The target is a glutathione-dependent peroxiredoxin from Roseobacteraceae.

Target sequence: MAIEVGERLPEGTLLRRADGRNEEVPTRDLFANRRVVLFGVPGAFTGTCSTAHVPSYMRVMAPLAARGVDEVVCVSVNDPWVMQAWGESTGATMAGITLLADPSGDWVEALGQSFTYAPSGFYGRCRRFSALVEDGVVRIWHEELGAGVCEATAGEAMLAAMA

Starting minibinder sequence: MSWEEKARKFYEQFKDELAKYNDEGLKEVGGDAQKYVNMVLEAIEKSKNPKMMSPFLIGAMLISLVKQGKMSREEAERNMARYFEIISR

This is the structural model for those sequences.
Amino acid sequence: MAIEVGERLPEGTLLRRADGRNEEVPTRDLFANRRVVLFGVPGAFTGTCSTAHVPSYMRVMAPLAARGVDEVVCVSVNDPWVMQAWGESTGATMAGITLLADPSGDWVEALGQSFTYAPSGFYGRCRRFSALVEDGVVRIWHEELGAGVCEATAGEAMLAAMA
Amino acid sequence: MSWEEKARKFYEQFKDELAKYNDEGLKEVGGDAQKYVNMVLEAIEKSKNPKMMSPFLIGAMLISLVKQGKMSREEAERNMARYFEIISR
Repeated sequence: MAIEVGERLPEGTLLRRADGRNEEVPTRDLFANRRVVLFGVPGAFTGTCSTAHVPSYMRVMAPLAARGVDEVVCVSVNDPWVMQAWGESTGATMAGITLLADPSGDWVEALGQSFTYAPSGFYGRCRRFSALVEDGVVRIWHEELGAGVCEATAGEAMLAAMA
Repeated sequence: MSWEEKARKFYEQFKDELAKYNDEGLKEVGGDAQKYVNMVLEAIEKSKNPKMMSPFLIGAMLISLVKQGKMSREEAERNMARYFEIISR
């Protein structure tokens, strides 16, 4: 089922690399009592994600922080080693973006954002979306109308919607 | 690479956007650059995640203010030092 504005995000557990190990990140802890900008991408190291979507959030980090955003989170159906390497490669980690993995795709599926597109080798991947989440409740939800497009989910669109 | 070098690279990549966001922030405080920077630093200080604003992002914002003629290099250096005091607490 698609997530609607006003709904609480489903609970799950994401992963990241920390201190030489995989650290579990329960989504309850991630979102509780915080304003979080969340965006989902089809895959680390892919073209649109690397050249458009991630950089769009890097350049709006300051105005998002000024609007009380506590964290900007990128989620992808990848393993945490891949997410760490990608965060370093794009500069996203240095910019303060939190890169989290959903390697089983279970949380992405619970969001209603799982998709398959064989020509790109995407099986059970995360559709491109962005959201503003307050204390686990969705306040803004954006999706793209077409593949390879990063407009409605870009950082500038999120910033404008938070006016 | 040091945070200073990364801040310069980020500035060069996004200077039009940085200037736009700085101009919008300056407008809110009647063009007073130090008041604008004080607002940003206070928001970081009160934030539940102060490290969201990394040193290279703050550095790039301050570089932009200097390049826009809104702040001296010395003022920008003092404000950067204040940022480091805030995140070290």

None of these binders has been made or assayed, and all structures and effects on binding are computed predictions.

## Phe14 to Tyr

Changing binder Phe14 to Tyr leaves predicted binding essentially unchanged. The phenylalanine, in helix 1, rests against target Arg59. The variant cannot be placed reliably on the target, so the role of the added hydroxyl is unclear. The starting design remains the parent sequence.

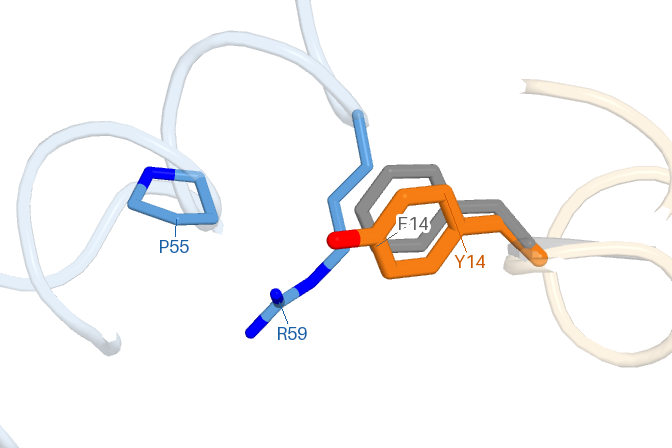
Binder Phe14 to Tyr, overlaid on the parent pose near target Pro55 and Arg59, with the old side chain gray, the new one orange and target residues blue. Here and below, any dashes link polar atoms that lie close in one sampled model; the text goes by what most predictions agree on, which may be fewer bonds.

## Tyr21 to Lys

Predicted binding is reduced when binder Tyr21 changes to Lys. The helix 1 tyrosine touches target Val60, Pro63 and Leu159. A charged side chain probably suits this nonpolar patch poorly, although the variant's pose is too uncertain to confirm it.

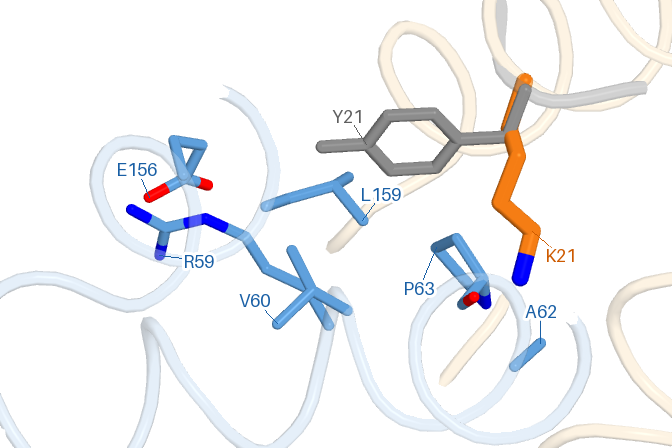
Binder Tyr21 to Lys, overlaid on the parent pose near target Val60, Pro63 and Leu159.

## Lys6 to Leu and Phe10 to Gly

Together, binder Lys6 to Leu and Phe10 to Gly leave predicted binding about the same. In the parent, these helix 1 residues meet target Met94 and Met58, respectively. Without a dependable pose for the variant, the contacts cannot explain why removing the ring is tolerated. Neither substitution is kept.

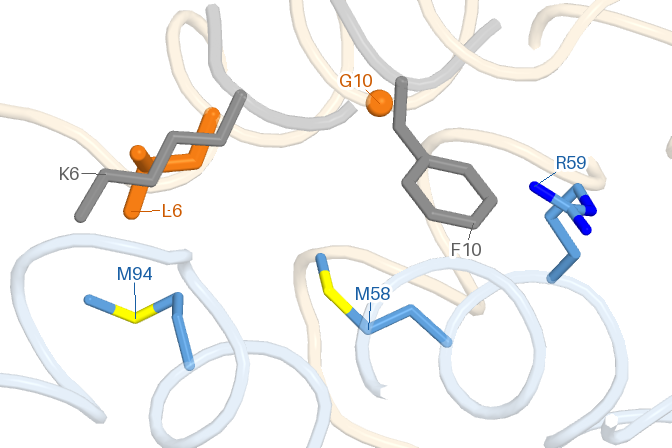
Binder Lys6 to Leu and Phe10 to Gly, with target Met58, Arg59 and Met94.

## Tyr21 to Ile

With binder Tyr21 to Ile, the modelled interaction gets much stronger. Isoleucine retains target Val60 and Pro63, gives up Leu159, and adds Arg59 and Glu156. Elsewhere, binder Phe14, Leu18 and Val40 gain contacts with target Pro55, Arg59 and Ala62, respectively. The compact, branched side chain may let binder helices 1 and 2 sit better against the target. This variant becomes the parent sequence.

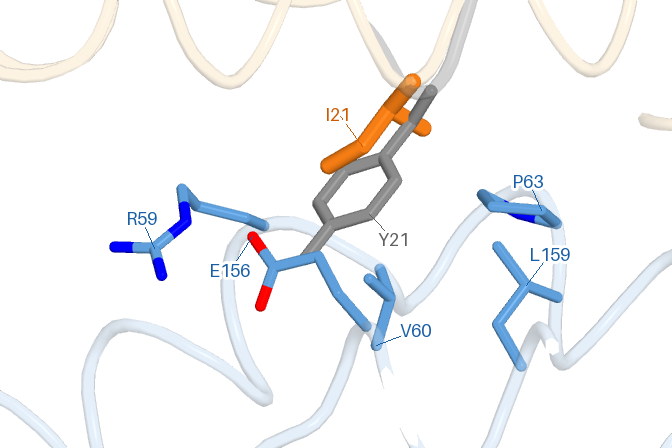
Binder Tyr21 to Ile near target Arg59, Val60, Pro63 and Glu156, with the old binder overlaid on the new pose.

## Val40 to Ala

Shortening binder Val40 to Ala in helix 2 reduces predicted binding. Valine reaches target Ala62, whereas alanine makes no consistent contact. Binder Met53 also loses target Met61, and binder Leu57 loses target Met58, suggesting that valine's bulk supports the surrounding packing.

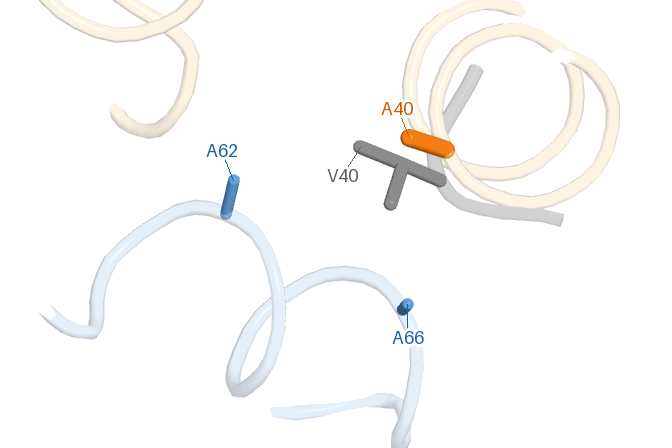
Binder Val40 to Ala, with target Ala62 and Ala66.

## Asn49 to Tyr and Ser54 to Val

The modelled interaction gets weaker with binder Asn49 to Tyr and Ser54 to Val. Both original loop residues donate or accept hydrogen bonds at the target backbone, Asn49 at target Asp70 and Ser54 at target Met94. The tyrosine only grazes Asp70, while the valine lies against target Met94 and Ala95 with no hydroxyl to offer. Binder Lys48 also loses its bond to the backbone of target Asn33. Lost hydrogen bonding is a plausible cause, but neither substitution is isolated.

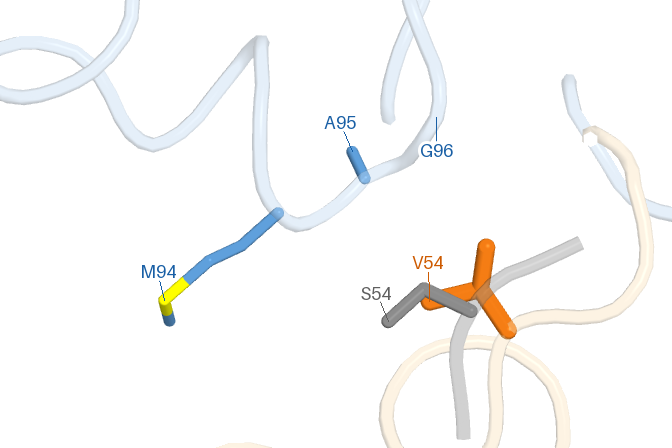
Binder Ser54 to Val, with target Met94, Ala95 and Gly96.

## Phe10 to Trp

Enlarging binder Phe10 to Trp reduces predicted binding. Tryptophan keeps target Met58 and Arg59 and adds Pro55, but binder Phe56 and Leu57 both lose touch with Met58. The larger ring may gain its reach at the expense of helix 3 packing.

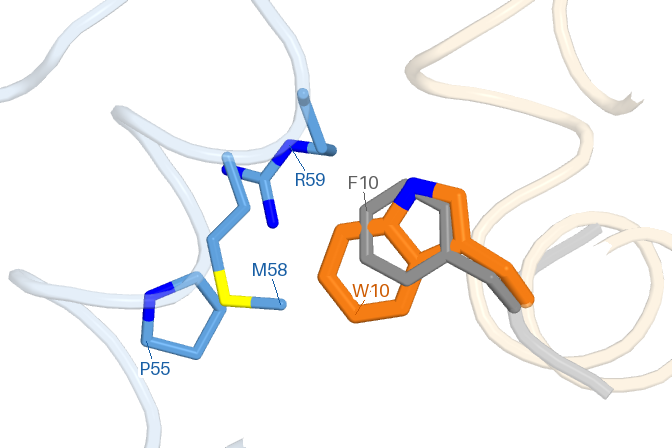
Binder Phe10 to Trp, with target Pro55, Met58 and Arg59.

## Phe56 to Leu

Predicted binding is sharply reduced by binder Phe56 to Leu. From helix 3, phenylalanine spans target Met58, Met94 and Ala95, while leucine reaches only Met94. The broad aromatic ring probably bridges these nonpolar side chains in a way that leucine cannot.

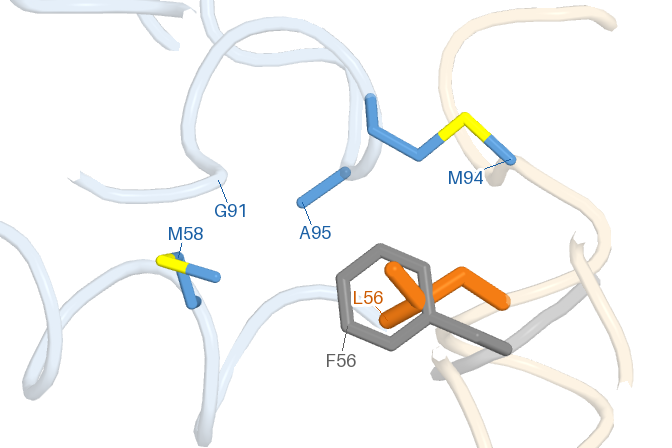
Binder Phe56 to Leu, with target Met58, Met94 and Ala95.

## Ile21 to Trp and Val40 to Met

Combining binder Ile21 to Trp with Val40 to Met makes the modelled interaction much weaker. Tryptophan touches target Ala62 and Pro63 but loses Arg59, Val60 and Glu156, and methionine finds no stable contact to replace valine's with Ala62. Despite some gains elsewhere, binder Phe10 and Leu18 lose target Arg59, and binder Phe14 loses target Pro55. Extra bulk at either position may displace helix 1.

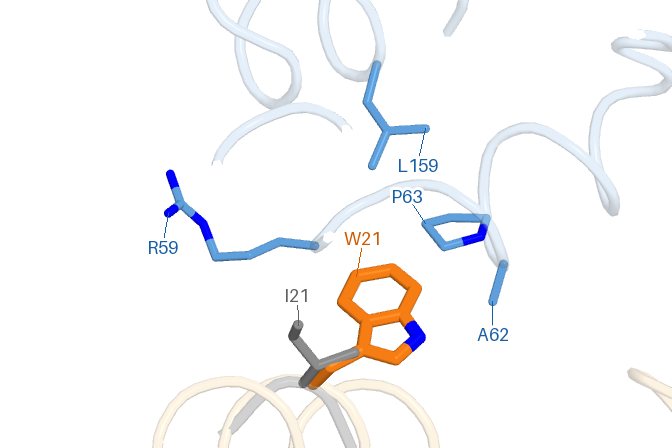
Binder Ile21 to Trp near target Arg59, Ala62 and Pro63, with the old binder overlaid on the new pose.

## Glu17 to Asp

Binder Glu17 to Asp, in helix 1, reduces predicted binding. Both side chains contact target Arg59, but the shorter aspartate places its negative charge near target Glu156, which likely causes repulsion. Binder Met52 also loses its contact with target Glu71.

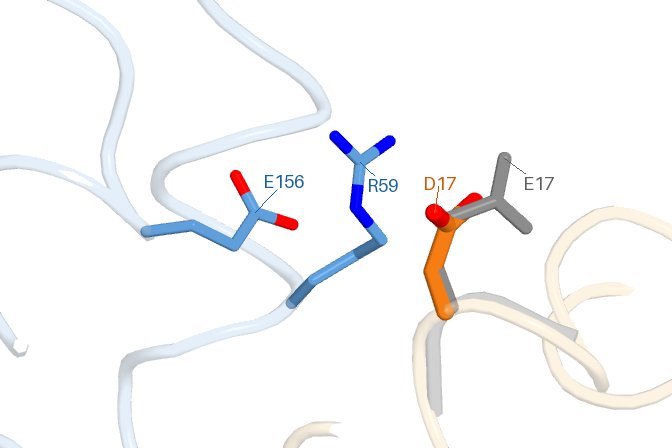
Binder Glu17 to Asp, with target Arg59 and Glu156.

## Phe14 to Tyr and Ala43 to Gly

Predicted binding is improved by binder Phe14 to Tyr with Ala43 to Gly. Tyrosine meets target Pro55 and Arg59 just as phenylalanine does. In helix 2, alanine's contact with target Ala66 gives way to glycine's faint one with Ala65. These contacts do not explain the gain, and the tyrosine's earlier neutral result comes from a different parent. Both substitutions enter the parent sequence.

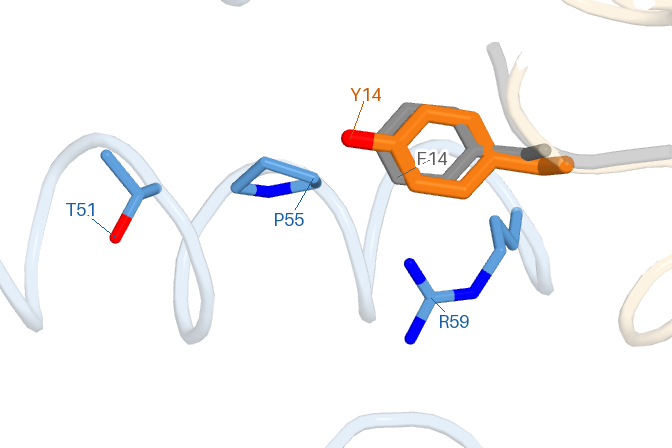
Binder Phe14 to Tyr, with target Thr51, Pro55 and Arg59.

## Met53 to Val

The modelled interaction gets stronger when binder Met53 changes to Val. This loop position still contacts target Met61 and Ala62. Nearby, binder Ser47 gains a hydrogen bond to target Asp70, while binder Lys48 leaves target Arg34. The smaller, less flexible valine may help position the loop, and it joins the parent sequence.

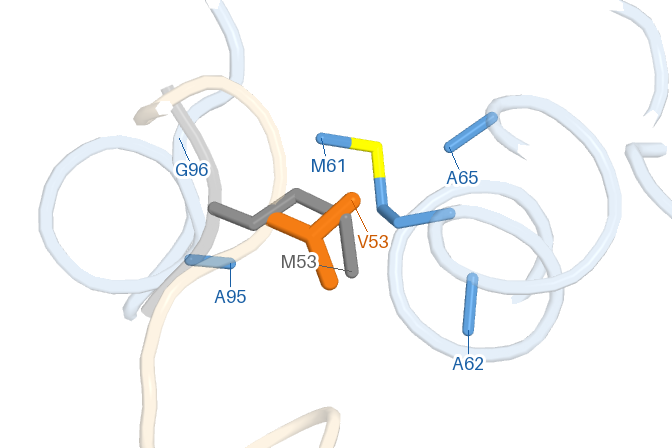
Binder Met53 to Val, with target Met61, Ala62 and Ala65.

## Lys48 to Thr

Binder Lys48 to Thr leaves predicted binding effectively unchanged. The loop backbone keeps its hydrogen bond to target Asp70, and threonine replaces lysine's packing there with a side-chain hydrogen bond. The exchange appears roughly even, and the parent sequence retains lysine.

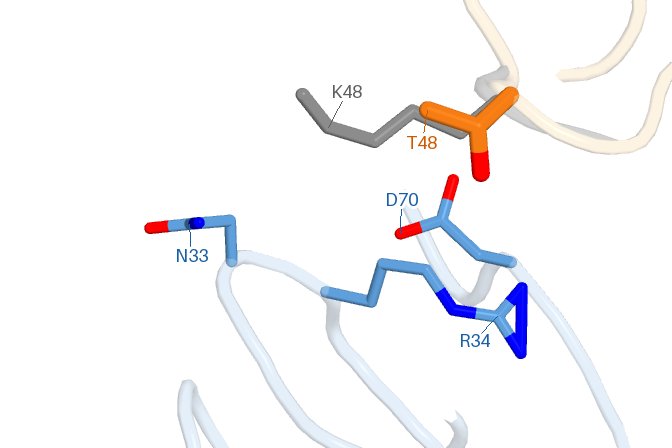
Binder Lys48 to Thr, with target Asn33, Arg34 and Asp70.

## Phe10 to Leu and Ser47 to Ala

In the variant with binder Phe10 to Leu and Ser47 to Ala, predicted binding is greatly reduced. Leucine keeps target Met58 but trades Arg59 for Gly91. Alanine touches target Ala65 and cannot form serine's hydrogen bond to Asp70. Binder Gln13 and Tyr14 gain hydrogen bonds to the target backbone at Ser89 and Thr90, yet binder Tyr14 and Leu18 lose target Arg59, and binder Ile21 loses target Val60. A shifted helix 1, the missing loop bond, or both could be responsible.

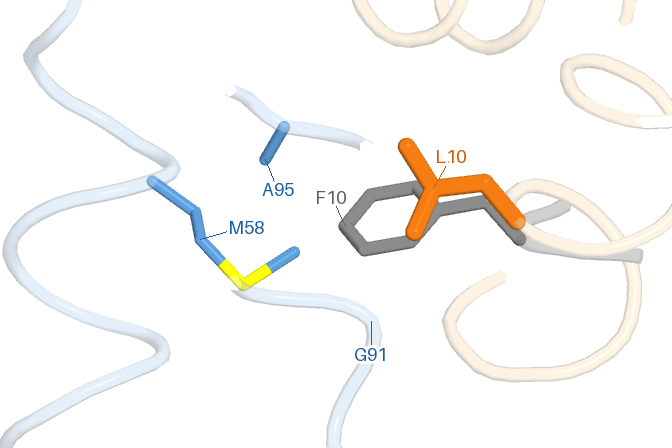
Binder Phe10 to Leu near target Met58, Gly91 and Ala95, with the old binder overlaid on the new pose.

## Ile21 to Tyr and Gly43 to Ala

Returning binder Ile21 to Tyr and Gly43 to Ala makes the modelled interaction far weaker. Tyrosine reaches target Leu159 and hydrogen bonds to Glu156 but loses Arg59 and Pro63, while alanine rests on target Ala66. Binder positions 14, 18 and 40 lose the contacts that arrived with isoleucine. This reversal points to position 21, though the alanine may contribute.

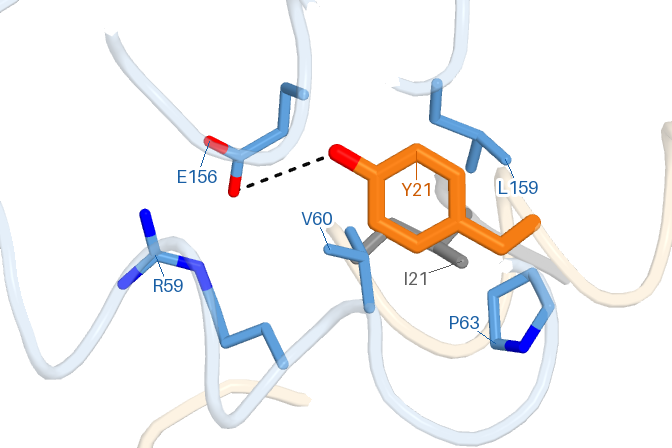
Binder Ile21 to Tyr, with target Arg59, Val60, Pro63, Glu156 and Leu159.

## Ile21 to Trp and Asn49 to His

Binder Ile21 to Trp with Asn49 to His greatly reduces predicted binding. In the parent, isoleucine fits among target Arg59, Val60, Pro63 and Glu156, and asparagine bonds to the backbone of target Asp70. Either site could be disrupted, but the variant yields no trustworthy pose to show how.

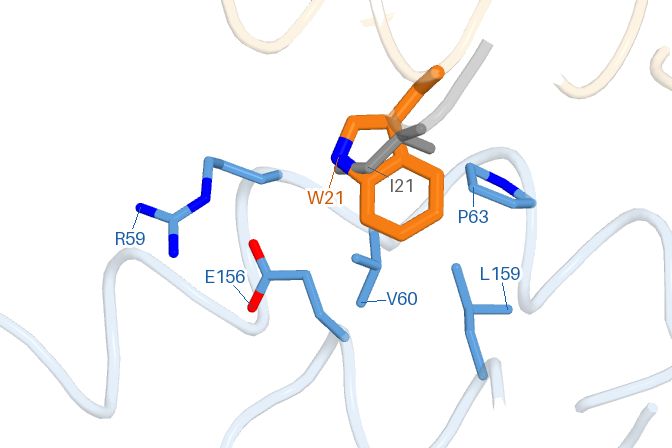
Binder Ile21 to Trp, with target Arg59, Val60, Pro63 and Glu156.

## Ile21 to Lys and Lys48 to Asn

A much weaker modelled interaction follows from binder Ile21 to Lys and Lys48 to Asn. The new lysine merely brushes target Arg59 and Pro63. Asparagine bonds to target Asp70 through its side chain, but the backbone bond disappears. Binder Tyr14 and Leu18 lose target Arg59, and binder Glu28 loses its salt bridge with target Arg67. Poorer nonpolar packing at position 21 probably contributes, consistent with the earlier lysine variant there.

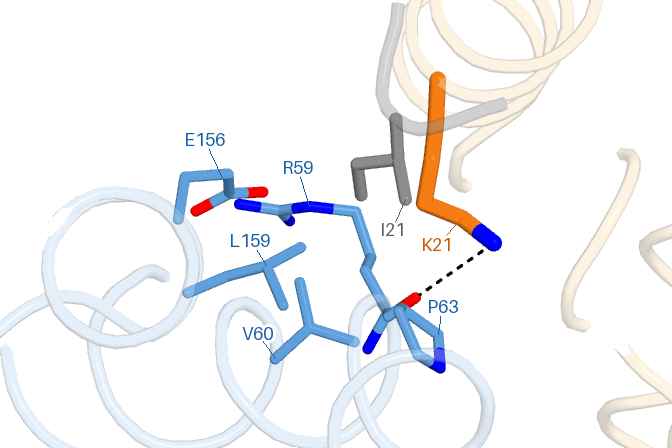
Binder Ile21 to Lys, with target Arg59, Val60 and Pro63.

## Lys48 to Arg

Predicted binding is about the same with binder Lys48 to Arg. Arginine preserves the packing and backbone hydrogen bond with target Asp70, and also touches target Asn33 and bonds to its backbone. These additions bring no evident benefit, and the substitution is not kept.

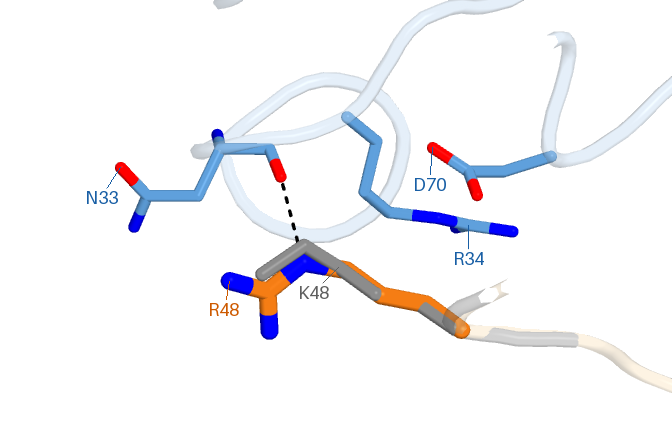
Binder Lys48 to Arg, with target Asn33, Arg34 and Asp70.

## Resulting design and target preferences

The best design carries binder Phe14 to Tyr, Tyr21 to Ile, Ala43 to Gly and Met53 to Val. Its predicted binding is greatly improved over the start, and its interface is modelled with confidence.

Final sequence: MSWEEKARKFYEQYKDELAKINDEGLKEVGGDAQKYVNMVLEGIEKSKNPKMVSPFLIGAMLISLVKQGKMSREEAERNMARYFEIISR

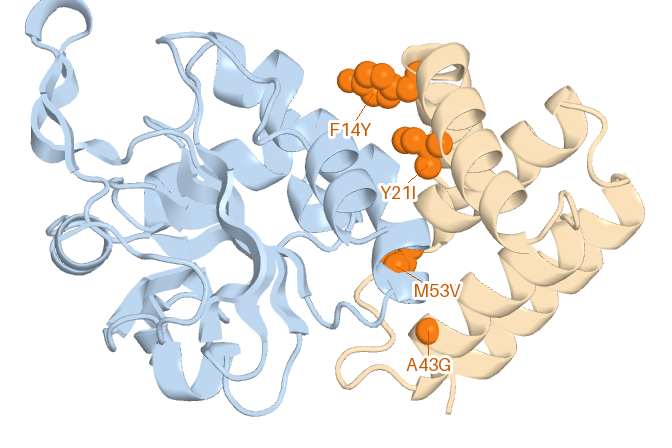
The whole final complex, with the target pale blue, the binder pale orange and side chains that differ from the start as orange spheres.

On binder helix 1, the predictions favor compact, nonpolar isoleucine at position 21, facing target Val60 and Pro63. Binder Phe10, an aromatic residue at 14, Glu17 and Leu18 surround target Arg59, while binder Glu28 pairs with target Arg67. The need for Phe10 is less certain, since glycine is tolerated alongside Leu6 in the starting background.

Further along, the favored design covers the target surface from Met61 to Ala65 with nonpolar binder Val40, Met52, Val53 and Leu57, and aromatic Phe56 bridges target Met58 and Met94. Small polar binder residues supply hydrogen bonds: Ser47 and Asn49 to target Asp70, and Ser54 to the backbone of target Met94. Binder position 48 accepts lysine, threonine or arginine.

The predictions disfavor tyrosine or lysine at binder position 21, tryptophan at 10, aspartate at 17, alanine at 40 and leucine at 56. Tryptophan at 21 and replacement of Ser47, Asn49 or Ser54 also look unfavorable, although that evidence comes only from paired substitutions.